Designing a minibinder against heat shock protein HslJ

The target is heat shock protein HslJ from Corynebacterium renale.

Target sequence: MLTGGPTRSSPRFGRLNVRPLFTLCAAGALLIAGCATPETTPVSGPTWQVAGIFMSADEPGALPRDAAGRAVLAFGDGTVSGDSGCGPIQGSVTFSRDGQSATAKNADSVTFEQVTITETEPCEGGRAYVHGQLSTLLDGPYRMRHVSDTELSLIRDDGSVDSPIIRLVS

Starting binder sequence: QRSKFDGEPMTWEDLVEELLAMTEEEYDEFVEENPFKIKHLVVRLGLSLEDYAWYEFKKELEAKAAA

Predicted complex (target, then binder):
């Protein structure tokens, strides 16, 4: 490798440069506690499409083709609504963070409290399968793992390494 | 490693420790033998279902374990 170019110190690195750091007095005045907690992406706002359901670590997570794109969830303040692919979903949720009451904006967990899923049309095949999965799973506590701004996984909070997971995309 | 998931009670911390101890060869064997478990783990770790090569898996596992 020919390194006859710049010295070890590039002018570019100097421009990141220590001047802002040397104004410690101003930075000291900004010692406002270092309380910048990272905020999670809010779970409310988007309509979440159910993209996958793992009933356990030993079962496939992909949805049947005739159910793909049909099940959705949306969260409000203490509410959940949507469709299973076979009919409406409506219910209540509570949000928590570190085991304490929280809002949808800063929660790390959601608990499905009273969720009703109504079957309002013929419900067959893969849609019936997903409807049954959601009817089983939309009860009790879930940890939220934000994969990105458009992907969220709900992991059943049951102390298991093979917990059910609901994958959501928006 | 075939028996790591054969019904013995295991915590997430125990699982993370075992996964972090894998060599690349052991990981490749695990993936081949456990096609559903690996996808479940990948989703739990926030990785792409289509690109979970050993180095990306291990890197993300270390990051999540430290958090």
């Amino acid at each position: 490798m020919l390194t006859g170019g710049p010295t070890r110190s590039s002018p570019r690195f100097g421009r990141l440069n220590v001047r802002p750091l040397f104004t410690l007095c101003a930075a000291g005045a900004l010692l406002i506690a270092g309380c910048a907690t990272p905020e999670t992406t809010p779970v409310s706002g988007p309509t979440w499409q159910v993209a996958g359901i793992f009933m356990s670590a030993d079962e496939p997570g992909a949805l049947p083709r005739d159910a793909a794109g049909r099940a959705v969830l949306a969260f409000g303040d203490g509410t959940v609504s949507g469709d299973s692919g076979c009919g409406p979903i409506q219910g209540s949720v509570t949000f928590s963070r570190d085991g304490q009451s929280a809002t949808a904006k800063n929660a790390d967990s959601v608990t499905f409290e009273q969720v009703t899923i109504t079957e309002t049309e013929p419900c067959e095949g893969g849609r019936a399968y997903v409807h049954g999965q959601l009817s089983t799973l939309l009860d009790g506590p879930y940890r939220m793992r934000h994969v990105s701004d458009t992907e969220l996984s709900l992991i059943r909070d049951d102390g298991s390494v093979d917990s059910p997971i609901i994958r959501l995309v928006s | 490693q075939r028996s790591k998931f054969d019904g013995e009670p295991m915590t997430w911390e125990d699982l993370v420790e075992e996964l972090l101890a894998m060599t690349e060869e052991e990981y490749d064997e695990f993936v081949e033998e456990n096609p559903f478990k690996i996808k479940h783990l990948v989703v739990r770790l926030g990785l792409s279902l289509e690109d979970y090569a050993w180095y990306e898996f291990k890197k993300e596992l270390e990051a999540k374990a430290a958090a």

Every structure and every effect on binding described here comes from a computer model's predictions, not from measurement.

Problem: What does R44->V, in the binder's third helix, do to the starting design?

Solution: Predicted binding is much weaker, and the starting sequence remains the working design. R44 lies against the target's I155 and hydrogen-bonds to the backbone of S160 and V161, despite the like charge of target R143 nearby. Valine cannot make those side-chain bonds, which may be why the mutant cannot be placed reliably.

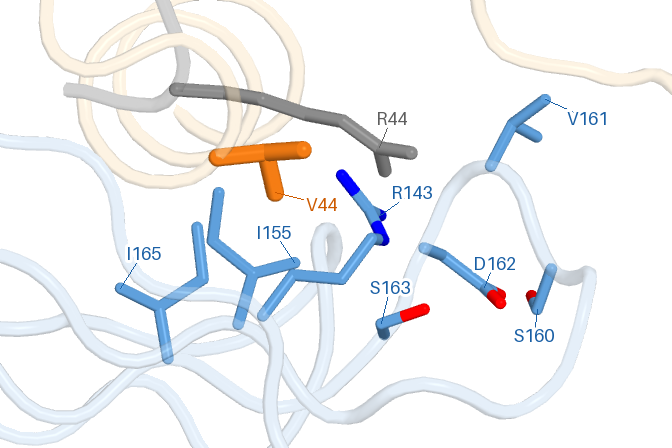
R44->V overlaid on the earlier pose, with the old side chain gray, the new one orange, and target residues including R143, I155, S160 and V161 blue. Each close-up shows one of several predicted models, with close polar atoms joined by dashes; the text follows the consensus of the predictions, so the two can differ.

Problem: How does F36->N, in the same helix, fare?

Solution: Predicted affinity increases, and this mutant becomes the working design. Both side chains rest against the target's D58, E59 and P60, but a small polar amide probably suits this acidic loop better than an aromatic ring. Binder L45 also gains a backbone hydrogen bond to target R145.

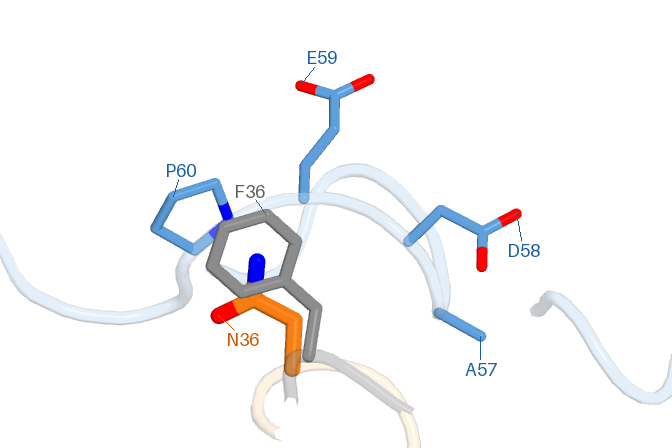
F36->N beside target D58, E59 and P60.

Problem: What follows from L45->F, also in the third helix?

Solution: The mutant scores far below the working design and is dropped. L45 makes a backbone hydrogen bond to target R145, whereas with phenylalanine the model finds no dependable binding position. The bulkier ring may disturb how this part of the helix sits.

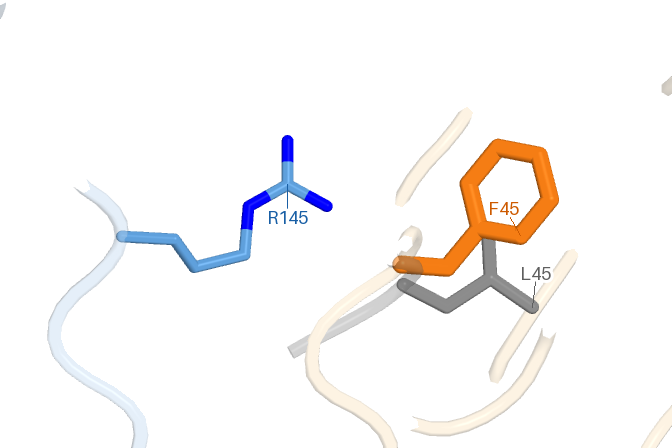
L45->F near target R145.

Problem: What is the effect of V43->A, in the same helix?

Solution: The mutant is predicted to bind better, so A43 joins N36 in the working design. Valine touches the target's F54, I165 and R167. Alanine keeps only I165 of these but adds a backbone hydrogen bond to S153, perhaps because a smaller side chain lets the helix approach the target's strands. Elsewhere, target R145 loses both its bond to binder L45 and its closeness to the like charge of binder K64.

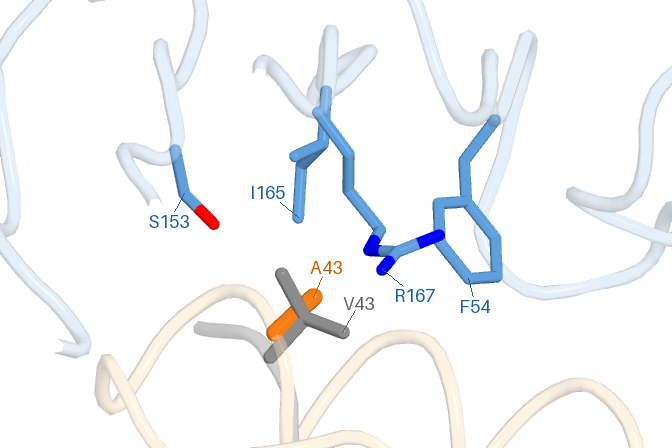
V43->A among target F54, S153, I165 and R167.

Problem: How does H40->F, in the third helix, compare?

Solution: Predicted binding is weaker, and H40 stays. Histidine nestles among the target's F54, A57, D162 and I165 and hydrogen-bonds to the backbone of S163. Phenylalanine spreads to S56 and V161 as well but cannot form that bond, suggesting that a polar ring matters more here than broader contact. Binder K64 also moves back near target R145.

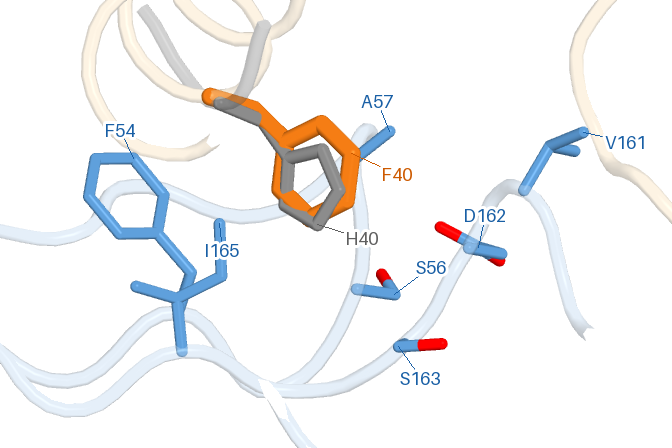
H40->F among target F54, A57, D162, S163 and I165.

Problem: What happens with R44->I?

Solution: Predicted affinity decreases sharply, and the change is discarded. Arginine's contact with target I155 and its bond to the S160 backbone give way to an uncertain placement of the whole binder. Isoleucine could offer a hydrophobic surface, but that apparently cannot replace a long hydrogen-bond donor.

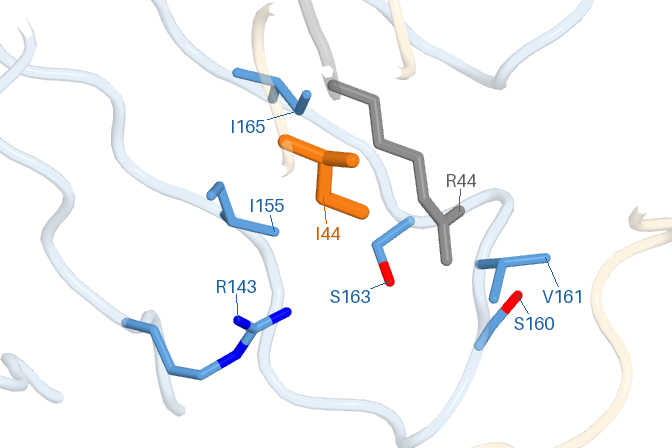
R44->I near target R143, I155 and S160.

Problem: What does K64->R, in the binder's fourth helix, do?

Solution: The mutant scores far above the working design and takes its place, carrying N36, A43 and R64. Lysine only grazes target R145, while with arginine a backbone hydrogen bond joins the two residues. The charge is unchanged, so the gain plausibly comes from this new attachment, aided by arginine's reach and hydrogen-bonding capacity.

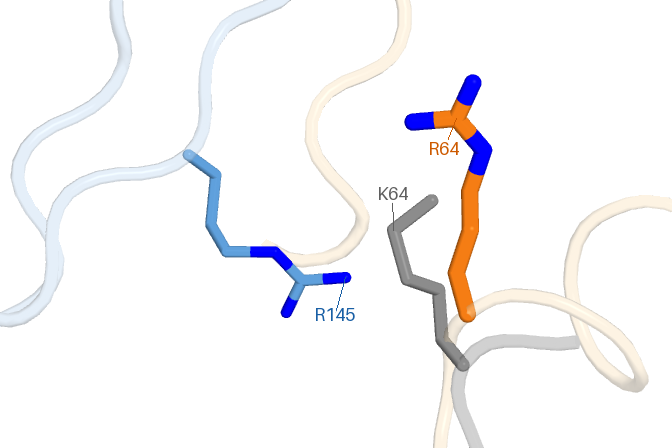
K64->R beside target R145, with the old binder overlaid on the new pose.

Problem: How does K37->R, in the third helix, turn out?

Solution: It is predicted to bind far worse, so K37 is retained. Both residues touch target A57, bond to it backbone to backbone, and form a salt bridge with D58. Arginine even adds a salt bridge to D162, so the local contacts do not explain the loss. One possible cost is that binder R64 now sits close to the like charge of target R145.

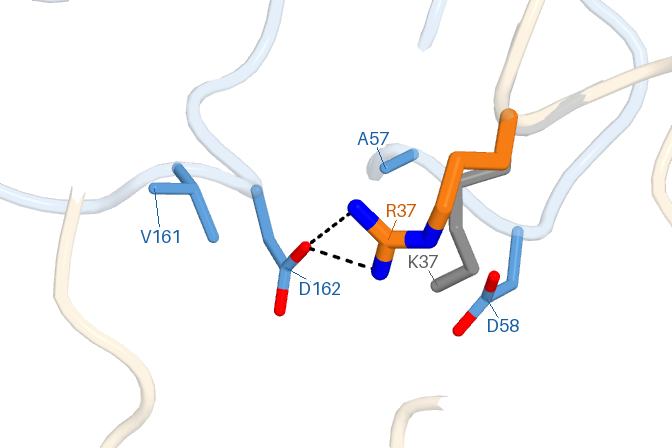
K37->R near target A57, D58 and D162, with the old binder overlaid on the new pose.

Problem: What comes of L49->P, in the loop after the third helix?

Solution: Predicted binding is much weaker, and leucine stays. Either residue leans on target R167, so the contacts give no clear reason. Proline restricts the backbone and lacks an amide hydrogen, which might strain this part of the binder.

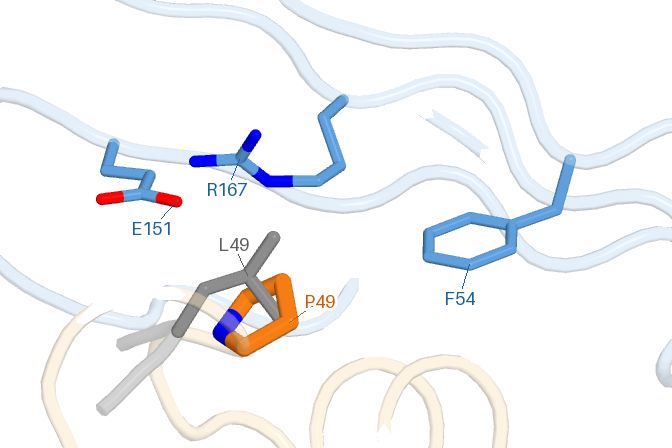
L49->P near target F54, E151 and R167.

Problem: How does G7->S, in the binder's N-terminal loop, affect the prediction?

Solution: The mutant scores far below the working design and is set aside. Neither residue has a lasting contact with the target, yet the binder shifts position. Glycine allows backbone angles that serine disfavors, so the effect may pass through the binder's own shape.

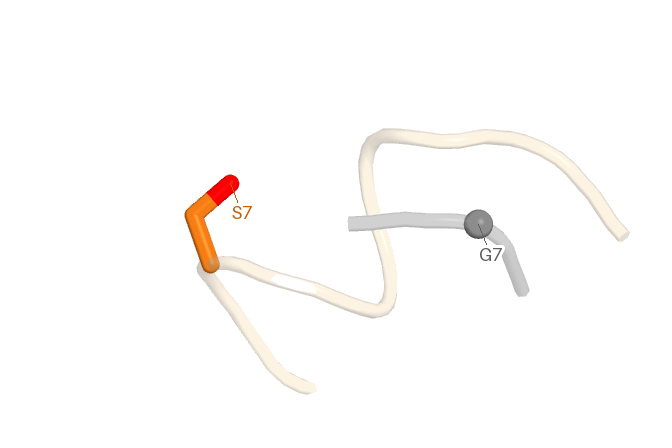
G7->S, with the old binder overlaid on the new pose and no target residue close enough to show.

Problem: What does L45->A do?

Solution: Predicted affinity decreases steeply, and L45 is kept. In the working design, L45 again has its backbone hydrogen bond to target R145, while alanine makes no stable contact. Binder W12 also loses target V161, and binder A43 loses its bond to target S153. Since both larger and smaller replacements fare badly, leucine's size may help seat the helix.

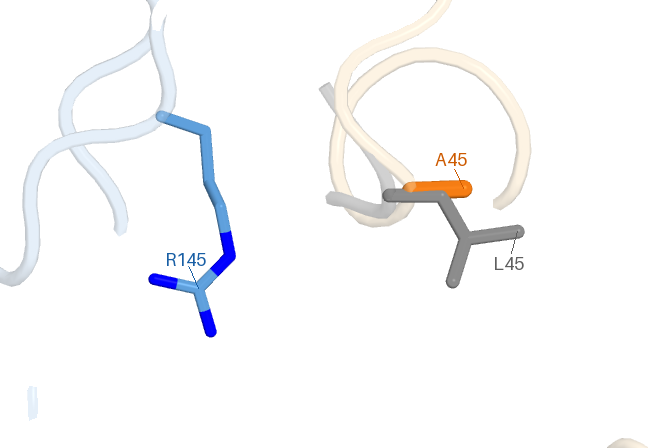
L45->A near target R145.

Problem: What is the result of R44->H?

Solution: This mutant is predicted to bind much worse and is not kept. Histidine merely brushes the target's R145, I155 and I165, and the bond from position 44 to the S160 backbone disappears. Binder W12 picks up a bond to that backbone and binder L49 meets target F54, without making up the loss. Like valine and isoleucine, histidine seems too short for arginine's role.

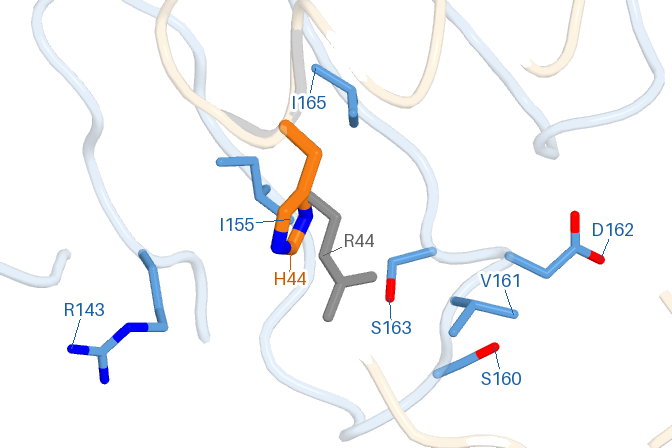
R44->H near target R143, I155, S160 and I165.

Problem: How does L47->I, in the loop after the third helix, perform?

Solution: Predicted binding is far weaker, so the working design stands. Leucine lightly touches target V147, whereas isoleucine holds no consistent contact and the binder sits differently. So faint a contact hardly explains the drop, but branching next to the backbone may reshape the loop.

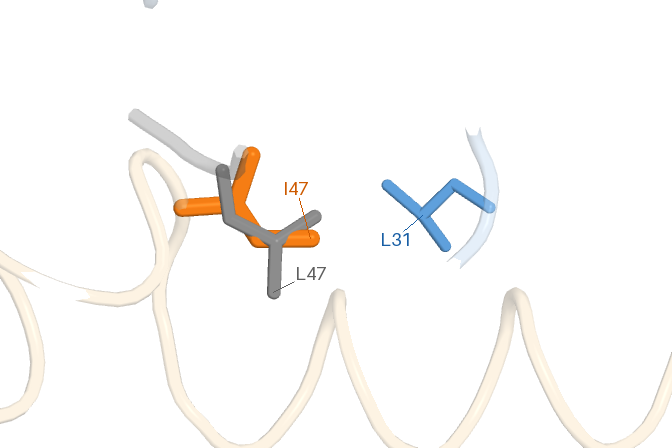
L47->I with target L31, the old binder overlaid on the new pose.

Problem: What about L15->Y, in the binder's first helix?

Solution: Predicted affinity is essentially unchanged, and the working design keeps leucine. Both side chains lie against target V161, which appears to accept either an aliphatic or an aromatic partner.

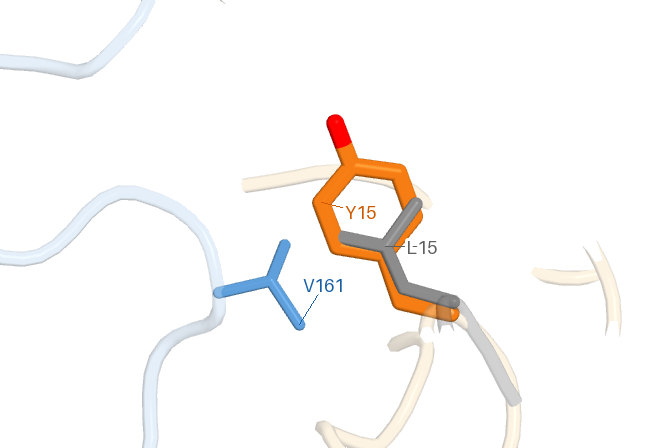
L15->Y beside target V161.

Problem: What does K39->Q, in the third helix, bring?

Solution: The mutant scores far below the working design and is dropped. Glutamine rests on target F54 just as lysine does, while binder H40 gains contact with target S56 and binder R64 nears the like charge of target R145. These differences leave the cause unclear, though lysine's positive charge may suit the aromatic ring or the acidic loop nearby.

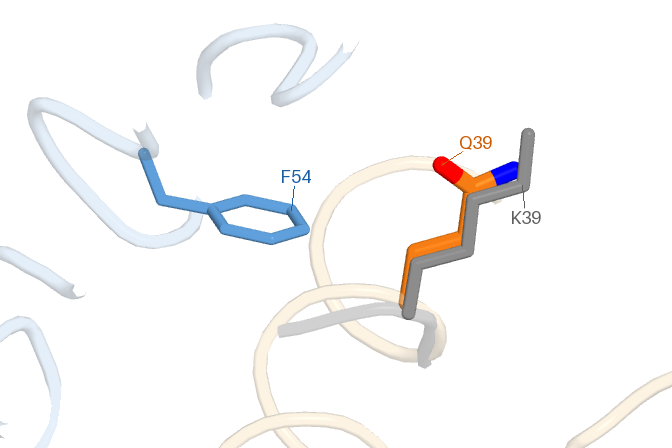
K39->Q beside target F54.

Problem: How does M10->L, in the N-terminal loop, fare?

Solution: Predicted affinity decreases greatly, and methionine stays. Both residues only skim target V161, but the binder shifts and its R64 comes close to the positive charge of target R145. The effect is probably indirect, perhaps through packing within the binder.

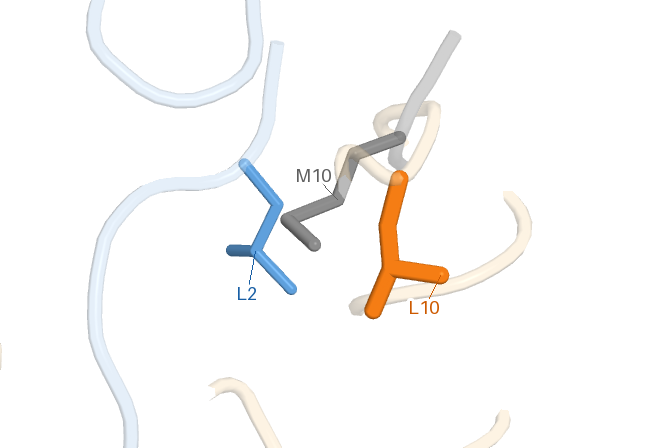
M10->L with target L2.

Problem: What happens with A67->Q, at the binder's C-terminus?

Solution: The mutant is predicted to bind far worse and is discarded. Alanine's faint contact with target R145 is lost, and binder R64 now presses against R145 with their positive charges close. Repulsion may contribute, although these contacts are a thin explanation for so large a drop.

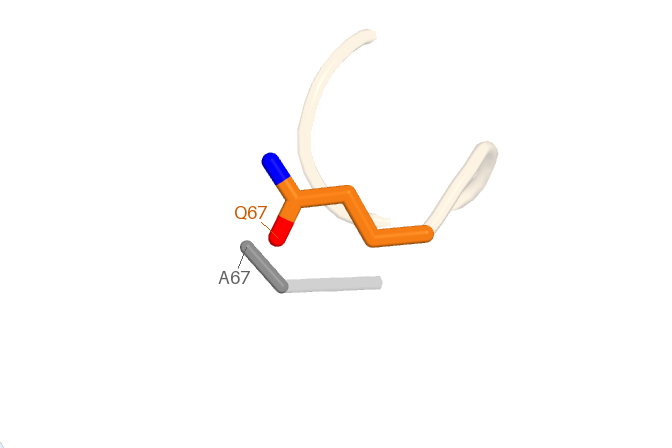
A67->Q, with the old binder overlaid on the new pose and no target residue close enough to show.

The best design overall carries F36->N + V43->A + K64->R. Its predicted binding is far stronger than that of the starting design, and its interface is modelled with confidence.

Final binder sequence: QRSKFDGEPMTWEDLVEELLAMTEEEYDEFVEENPNKIKHLVARLGLSLEDYAWYEFKKELEARAAA

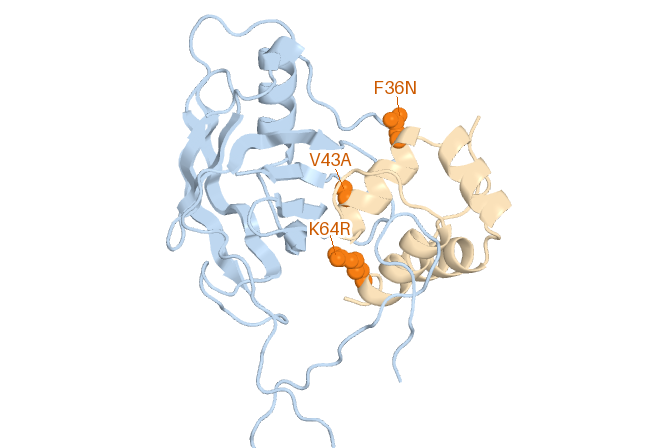
The whole final complex, with the target pale blue, the binder pale orange and the side chains that differ from the start as orange spheres.

The predictions favor a binder whose third helix carries the interface and makes hydrogen bonds involving the target's backbone. They favor a small polar residue at binder position 36 beside target D58, E59 and P60, lysine at 37 for A57 and D58, and lysine at 39 against F54. Position 40 prefers histidine, which bonds to target S163, position 43 a small side chain near S153 and I165, and position 44 a long arginine reaching S160. Leucine at 45 and arginine at 64 engage target R145. Around this core, binder L49 meets target R167, while binder W12 and either leucine or tyrosine at 15 cover target V161.

The predictions disfavor shorter side chains at 44, phenylalanine at 40, resizing L45, and arginine at 37 or glutamine at 39. They also argue against proline at 49 and against assuming that G7, M10, L47 or A67 can vary freely just because they have little or no contact with the target. Several mutants with weaker predicted binding bring the positive charge at binder position 64 close to that of target R145, so this arrangement is probably worth avoiding too.